# An antibody Fv at the surface of an antitoxin

The target was an antitoxin, possibly a single domain of it: MKKIKGIEINPKIMFGKPVIAGTRIPVYLILDLLADGITRKEIIQDYYPSLTEEDVNAALKYGAKVIQNEEIKFVEKPEKSRIASL

The starting design was an antibody Fv: VH: EVQLVESGGGVVQPGRSLRLSCAASGFTFKYYDMHWVRQAPGKGLEWVAVILSYGNKKYYADSVKGRFTISRDNSKSTLYLQMNNLRAEDTAVYYCARDAIDLPATSSSSSPPFPYWGQGTLVTVSS VL: QSVLTQPPSVSAAPGQKVTISCSGSSSNIGSSDVSWYQQLPGTAPKLLIYDTNQRLSGIPDRFSGSKSGTSATLGITGLQTGDEADYYCGTFDSSTISIVFGGGTKLTVL

Modelled complex:
């Protein structure tokens, strides 16, 4: 089981998606909620009362670490043909 | 209120294809893993496939690998099952089911439960 | 066909207790928590128990779950005629990377 502070990656939970430790809540979901304008307070009070501010911060830090360690690959985009779609 | 409504079932000959749809409402579809589970008449439940909300990953039961394709359109809140080369043993009621990411795991050994199911759509494969 | 083994049927009188077993292996029940589903005739399955022993909100406490080793058990006390249904166990199987179910148990309340 791979462990990052406050984050758990376990093949037996959510098909191995990174989750907040001790929950089934994917890190991606926390980030999407924040991006959709849901505040930290709303996430804890209205969506997932078992989460703490530290858990939400852990999701943000995990995202930042992934970006820091990720190689960005530029992919040649295939040409779309209108003729093929007709 | 969470709702899942399957459609696209019918009677089809062996070797033919069908595409099932599951229309979802009452939740933000893109956040959830979605599953297909089937039940042959008078028989038990058999898991068919999952498509994860994360990474577009898909997993299939051995009985359908290479013949069935699960997909989703998040903009339409719709899950699909493309069923090719249908066989008599594929005759079943097909349910779509939503994973319960909103239930906290209570152990490190958790597995995905299904708290929400559609009412199913019947696929009959017969000559 | 079913990866998990359940008795095909069980029966008991109203007010009595029944248990339903679910037998698997180290790659499923032995390493993953179990869910239990009730299916009334002509309806979709309904989740009762998740994470082996956690009742879904709204499920009466006369339903309980447990596991030991590679076997899981659903317990139902104070049986009511409305409990007549098929019951299925389900879990994750790490060897096949899939969800697996038991063959189902028909509960009759006599």

The site combined target loops, bearing Lys12, Met14, Phe15, Lys17, Arg24 and Tyr48, with helical residues including Tyr28, Asp32, Asp36 and Tyr47. Binder residues are marked HC (heavy chain) or LC (light chain) and numbered sequentially along each chain; unmarked residues are the target's. All structures and outcomes were computed predictions, and no binding was measured.

## CDR-H3 and its neighbours

The first trial made the changes HC Ala105Asn + HC Ser110Phe + LC Ser32Glu. The alanine had rested on Thr23 and Arg24, HC Ser110 had hydrogen-bonded to Arg24, and LC Ser32 had grazed Lys12. The variant scored far below the starting design and had no reliable pose. Larger side chains may have crowded the loop around Arg24.

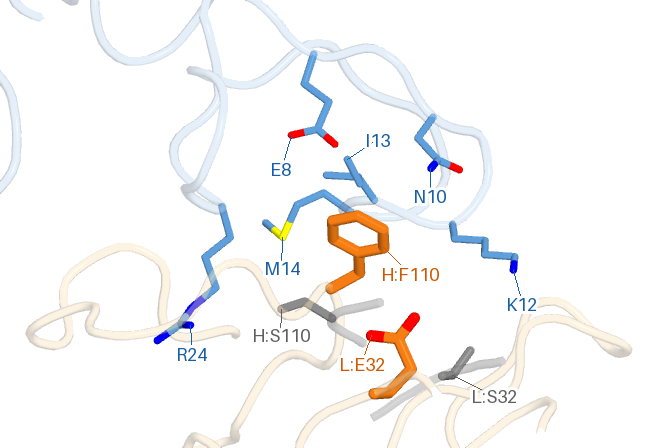
HC Ser110Phe and LC Ser32Glu near Lys12 and Arg24, with old side chains gray, new ones orange and target residues blue. In every panel, a dashed line is a polar contact in that particular model; the text follows the consensus of the predictions, so the two can differ.

HC Ile101Asn + LC Tyr50Thr replaced an isoleucine lying against Met14, Pro26 and Leu29, and a framework tyrosine that brushed Arg24. The predicted effect was negative. No placement could be trusted, but a polar amide plausibly suited that hydrophobic patch poorly.

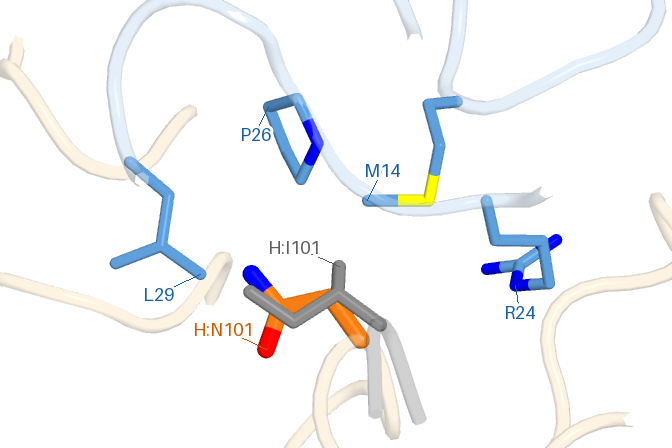
HC Ile101Asn beside Met14, Pro26 and Leu29.

In HC Leu52Val + HC Asp99Asn + HC Asp102Leu, the leucine had contacted Phe15 and Lys17, while the aspartates had lightly touched Met14 and Tyr48, respectively. This design underperformed in silico. It removed negative charge and shortened a packing side chain, but its uncertain pose left the cause open.

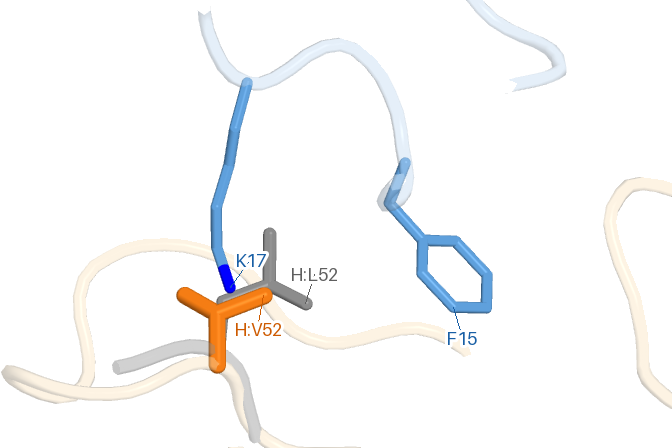
HC Leu52Val beside Phe15 and Lys17.

The same leucine change appeared in HC Leu52Val + HC Ala100Ser + HC Pro113Phe. The alanine had formed a backbone hydrogen bond with Arg24, against which the proline had packed. A predicted loss followed, again without a dependable pose. The shared valine was a possible cause, though it was never tested alone.

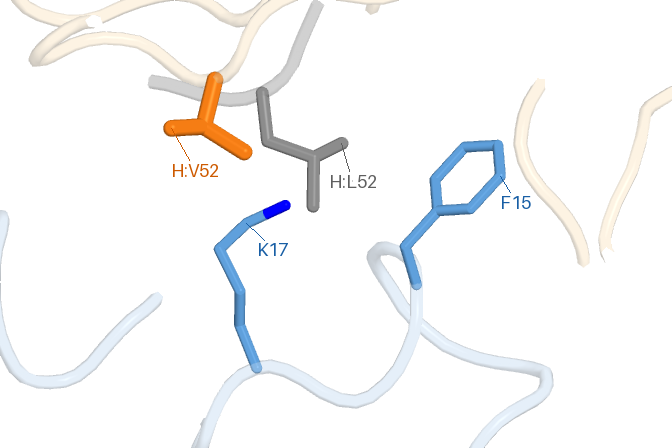
HC Leu52Val, from the combination with HC Ala100Ser + HC Pro113Phe, near Phe15 and Lys17.

## The surface around Phe15 and Lys17

HC Asp33Trp + HC Pro113Val altered a salt-bridge partner of Lys17 and the proline on Arg24. The pair scored far above the starting design and became the current lead. The tryptophan covered Met14, Lys17 and Pro26 and hydrogen-bonded to Tyr28, whereas the valine made no lasting contact. HC Tyr31 also reached Tyr47 and HC Tyr54 bonded to Asp32, although HC His35 left Phe15. An indole can bury nonpolar surface while donating a hydrogen bond, which may have outweighed the salt bridge, but neither change was isolated.

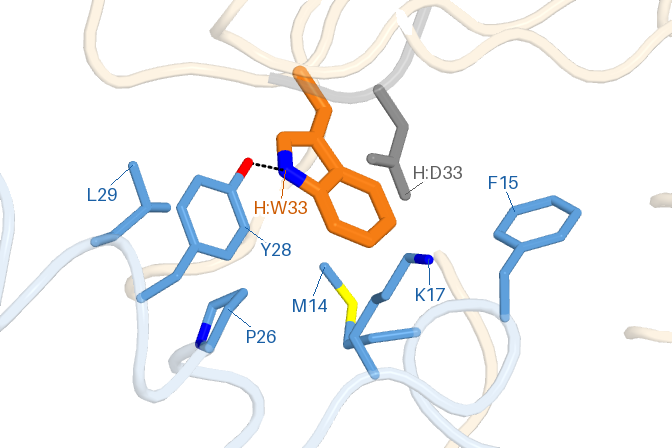
HC Asp33Trp among Met14, Phe15, Lys17, Pro26 and Tyr28.

The next trial was HC Leu52Ile + HC Tyr59Asn + HC Ser110Thr, at residues that had packed on Lys17, packed on Phe15 and hydrogen-bonded to Arg24, respectively. The predicted loss was large, and the complex could not be modelled with confidence. Removing an aromatic neighbour of Phe15 or adding a branch near Arg24 could have contributed.

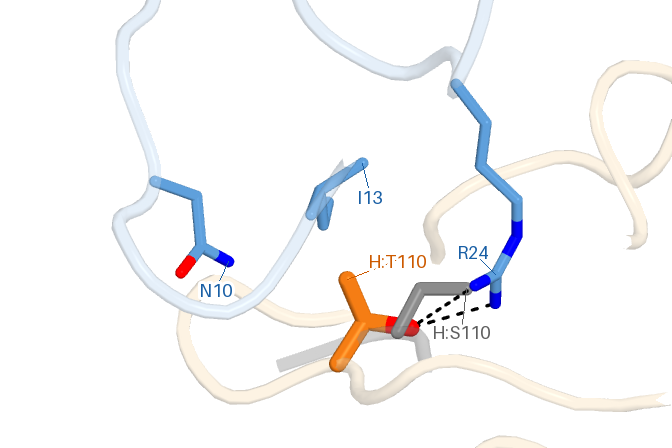
HC Ser110Thr near Asn10, Ile13 and Arg24.

HC Tyr31Ser + HC Ile101Met + LC Phe92Met touched three patches. The tyrosine had met Leu33 and Tyr47 and bonded to Asp36, the isoleucine had lain on Met14, Pro26 and Leu29, and the phenylalanine had contacted Lys12 and Phe15. The variant scored far below the current lead, with no credible pose. Losing two aromatic rings probably removed useful packing.

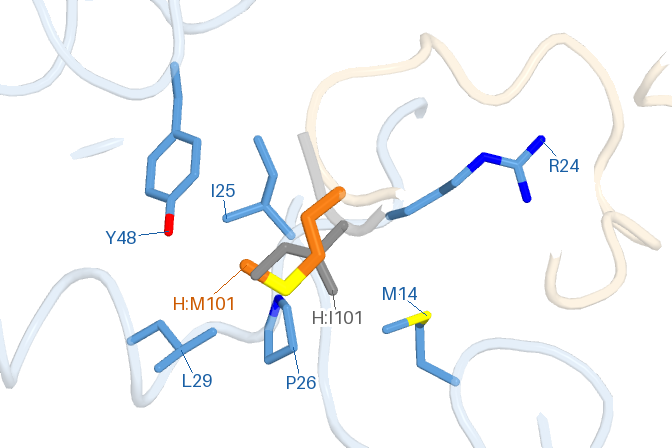
HC Ile101Met near Met14, Pro26, Leu29 and Tyr48.

Before HC Tyr59Lys + HC Ser108Ile + HC Ser110Val, the tyrosine had rested on Phe15, HC Ser108 had made a backbone hydrogen bond with Asn10, and HC Ser110 had bonded to Arg24. The predicted effect was strongly negative. The lysine still met Phe15, but HC Trp47 no longer did. The isoleucine only skimmed Glu8, Asn10 and Ile13, and the valine leaned on Arg24. Nonpolar contact seemed a poor exchange for the hydrogen bonds.

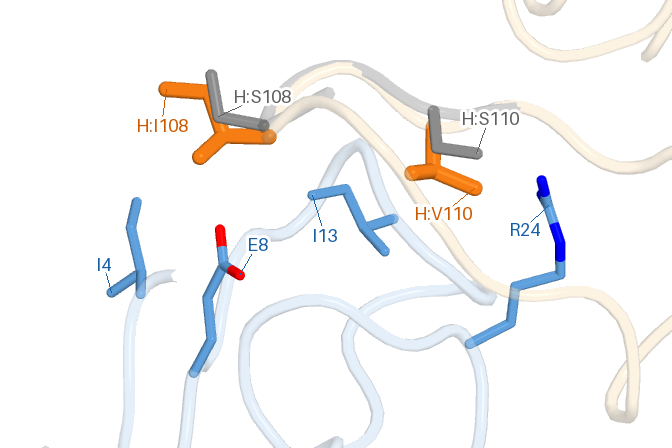
HC Ser108Ile and HC Ser110Val near Glu8, Ile13 and Arg24.

## The CDR-H3 loop and its flanks

HC Ile101Pro + HC Thr106Ser + LC Ile97Phe changed the isoleucine on Met14, Pro26 and Leu29, a threonine without stable contacts, and an isoleucine on Phe15. The combination outperformed the current lead in silico and replaced it. The proline packed on Ile25 and Tyr48, and the serine stayed free of steady contacts. The phenylalanine met Phe15, as LC Ile99 now did too. A stiffer loop or better enclosure of Phe15 could each explain the predicted gain.

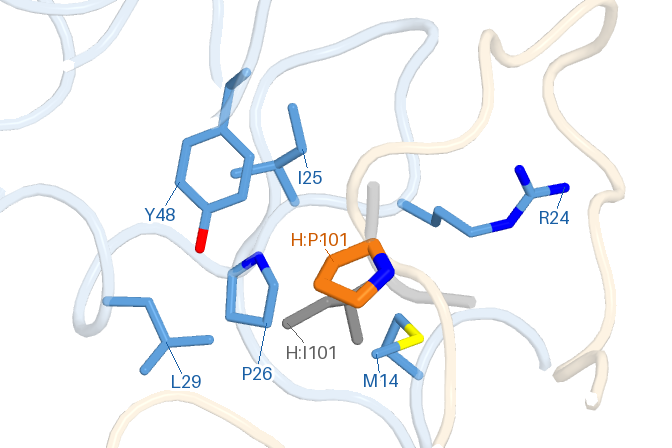
HC Ile101Pro among Met14, Ile25, Pro26, Leu29 and Tyr48.

HC Leu52Tyr + LC Tyr50Ile exchanged the leucine on Lys17 and the tyrosine at the edge of Arg24. The result was a predicted loss. The new tyrosine kept Lys17, while the isoleucine had no steady partner. HC Val113 gained Arg24, but HC Trp33 lost Pro26 and HC Pro101 lost Tyr48, suggesting that the bulkier ring may have disturbed the fit.

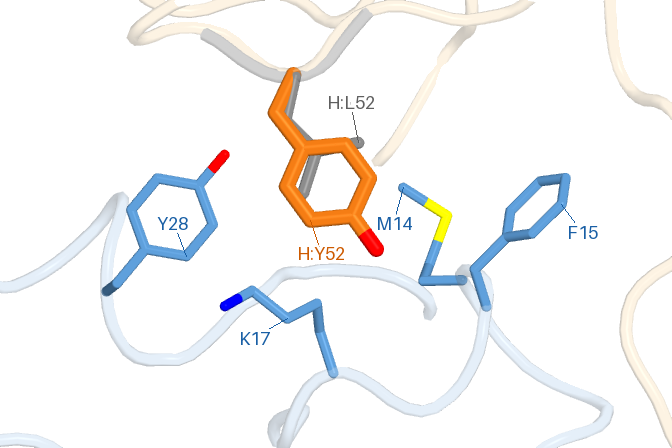
HC Leu52Tyr near Phe15, Lys17 and Tyr28.

HC Pro101Asp + HC Ala105Ser replaced the proline on Ile25 and Tyr48 and the alanine on Thr23. It underperformed by a wide margin in silico. The serine retained Thr23, but the aspartate only grazed its neighbours. HC Leu103 lost its backbone bond to Arg24, although LC Ser32 gained a bond to the Lys12 backbone. As with the earlier asparagine, a polar group probably suited HC position 101 badly.

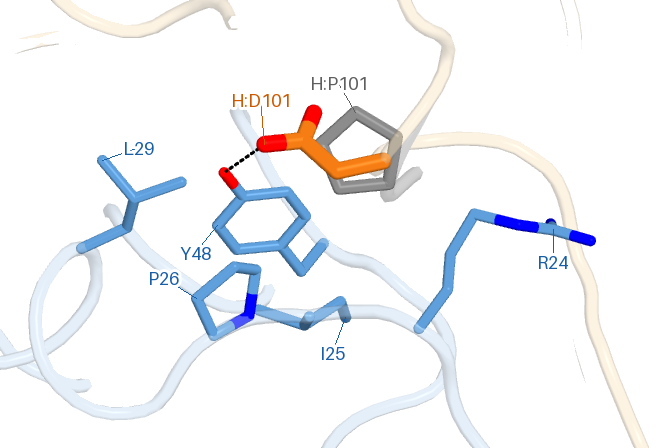
HC Pro101Asp near Arg24, Ile25, Leu29 and Tyr48.

HC Asp102Glu, made alone, lengthened an acidic residue in slight contact with Tyr47 and Tyr48. It scored above the current lead and was carried forward. The glutamate touched the same tyrosines just as lightly, so the contacts did not explain the predicted gain.

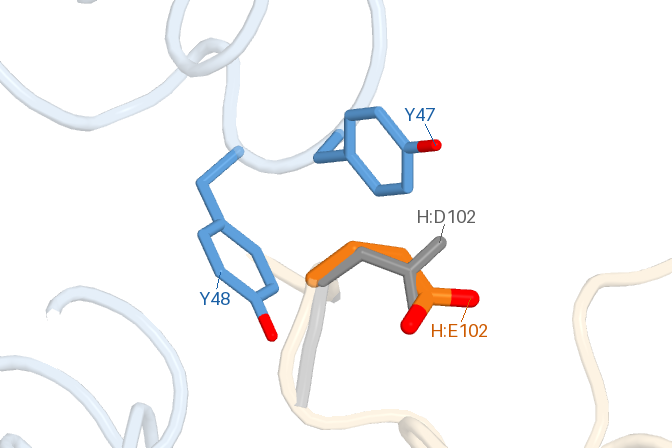
HC Asp102Glu beside Tyr47 and Tyr48.

## Contacts from Met14 to Tyr28

In HC Trp33Tyr + HC Leu103Asn, the tryptophan had spanned Met14, Phe15, Lys17 and Pro26 and bonded to Tyr28, and the leucine had made a backbone bond with Arg24. A large predicted loss resulted. The tyrosine packed on Met14 and Phe15 and bonded to the Met14 backbone, but gave up Lys17, Pro26 and Tyr28. The asparagine lost Arg24, though HC Ala100 gained a backbone bond to it. The smaller ring apparently could not span the patch, but either change could have been responsible.

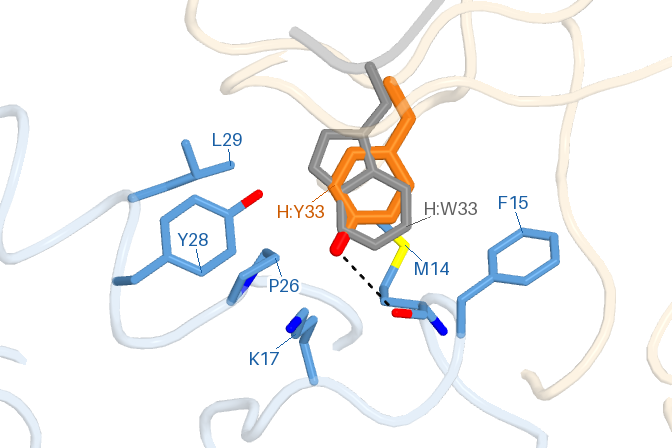
HC Trp33Tyr among Met14, Phe15, Lys17, Pro26 and Tyr28.

HC Val113Phe + LC Ile99Val altered residues that had packed on Arg24 and Phe15, respectively. The design scored below the current lead. The phenylalanine still lay on Arg24, while the shorter valine scarcely reached Phe15. Looser packing there was one likely cost, and the added bulk beside Arg24 may have been another.

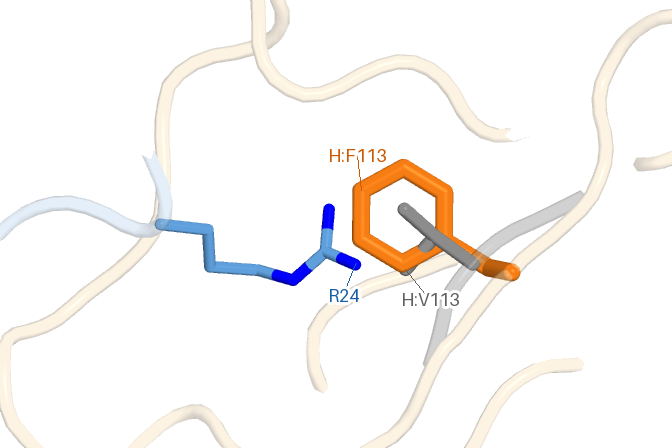
HC Val113Phe beside Arg24.

HC Ala100Pro + HC Glu102Thr changed an alanine that had brushed Arg24 and the glutamate near Tyr47 and Tyr48. The predicted effect was sharply negative. The proline made a backbone bond with Arg24 and the threonine packed on Ile25, but HC Leu103 and HC Pro104 both lost their backbone bonds to Arg24. The loop had probably shifted out of its favorable shape.

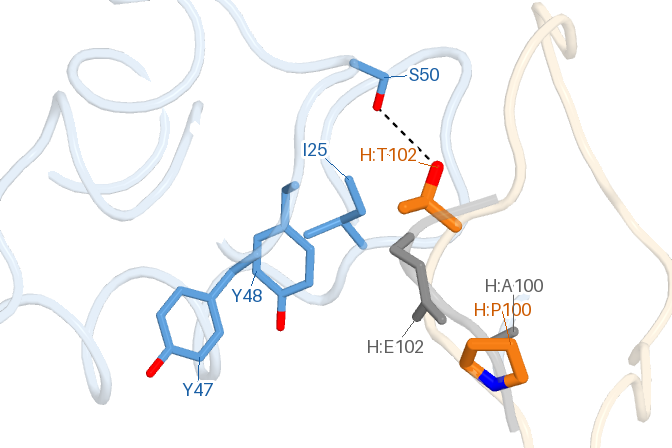
HC Ala100Pro and HC Glu102Thr near Ile25, Tyr47 and Tyr48.

HC Leu52Thr shortened the side chain resting on Lys17. The variant scored about level with the current lead, which was retained. The threonine only skimmed Lys17 and Tyr28. HC Trp33 lost Pro26 and HC Pro104 lost its Arg24 bond, while HC Lys57 packed on Lys17 and HC Pro101 on Arg24. These shifts may have cancelled out, and leucine appeared not to be essential.

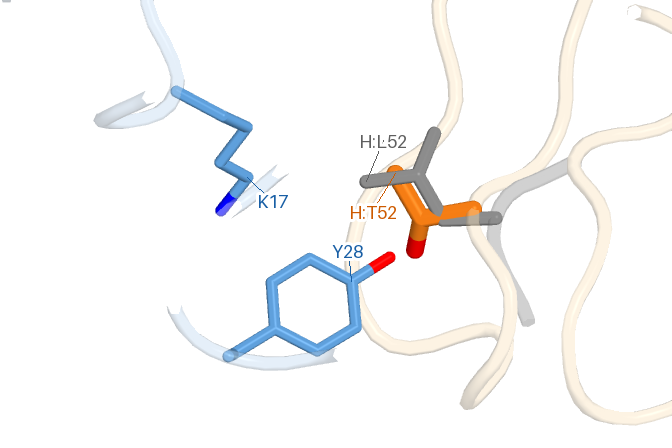
HC Leu52Thr beside Lys17 and Tyr28.

## What the target wanted from a binder

The best design carried HC Asp33Trp + HC Ile101Pro + HC Asp102Glu + HC Thr106Ser + HC Pro113Val + LC Ile97Phe. It scored far above the starting design, with a confidently predicted interface.

Its sequence was: VH: EVQLVESGGGVVQPGRSLRLSCAASGFTFKYYWMHWVRQAPGKGLEWVAVILSYGNKKYYADSVKGRFTISRDNSKSTLYLQMNNLRAEDTAVYYCARDAPELPASSSSSSPVFPYWGQGTLVTVSS VL: QSVLTQPPSVSAAPGQKVTISCSGSSSNIGSSDVSWYQQLPGTAPKLLIYDTNQRLSGIPDRFSGSKSGTSATLGITGLQTGDEADYYCGTFDSSTFSIVFGGGTKLTVL

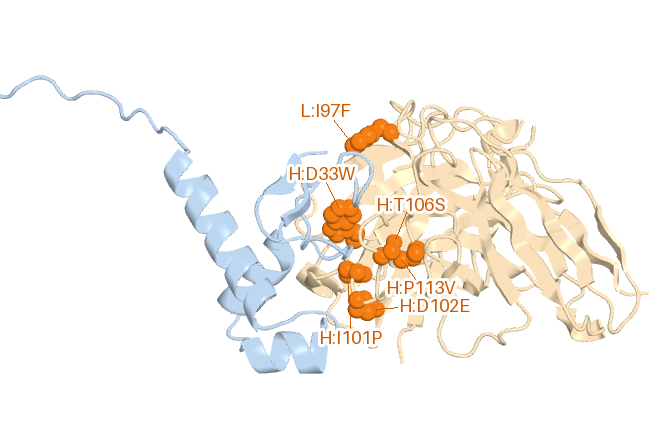
The final complex, with the target pale blue, the binder pale orange and side chains differing from the start shown as orange spheres.

The predictions favored a large aromatic hydrogen-bond donor at HC Trp33, reaching from Met14 to Tyr28. They also favored a hydrophobic enclosure for Phe15, built from HC Trp47, HC Val50, HC Tyr59, LC Phe92, LC Phe97 and LC Ile99. On the helical face, HC Tyr31 and HC Tyr54 combined packing with hydrogen bonds to Asp36 and Asp32, respectively, and HC Lys30 paired with Asp36.

Arg24 was held by backbone bonds from HC Leu103 and HC Pro104 and a salt bridge from LC Asp51. The favored loop had a compact, nonpolar HC Pro101 against Ile25 and Tyr48, followed by glutamate rather than aspartate.

The predictions argued against polar residues at HC position 101, larger replacements for HC Ser108 and HC Ser110, phenylalanine at HC position 113, thinner packing around Phe15, and disturbing the backbone bonds to Arg24. Because these changes came in combinations, each warning remained an inference.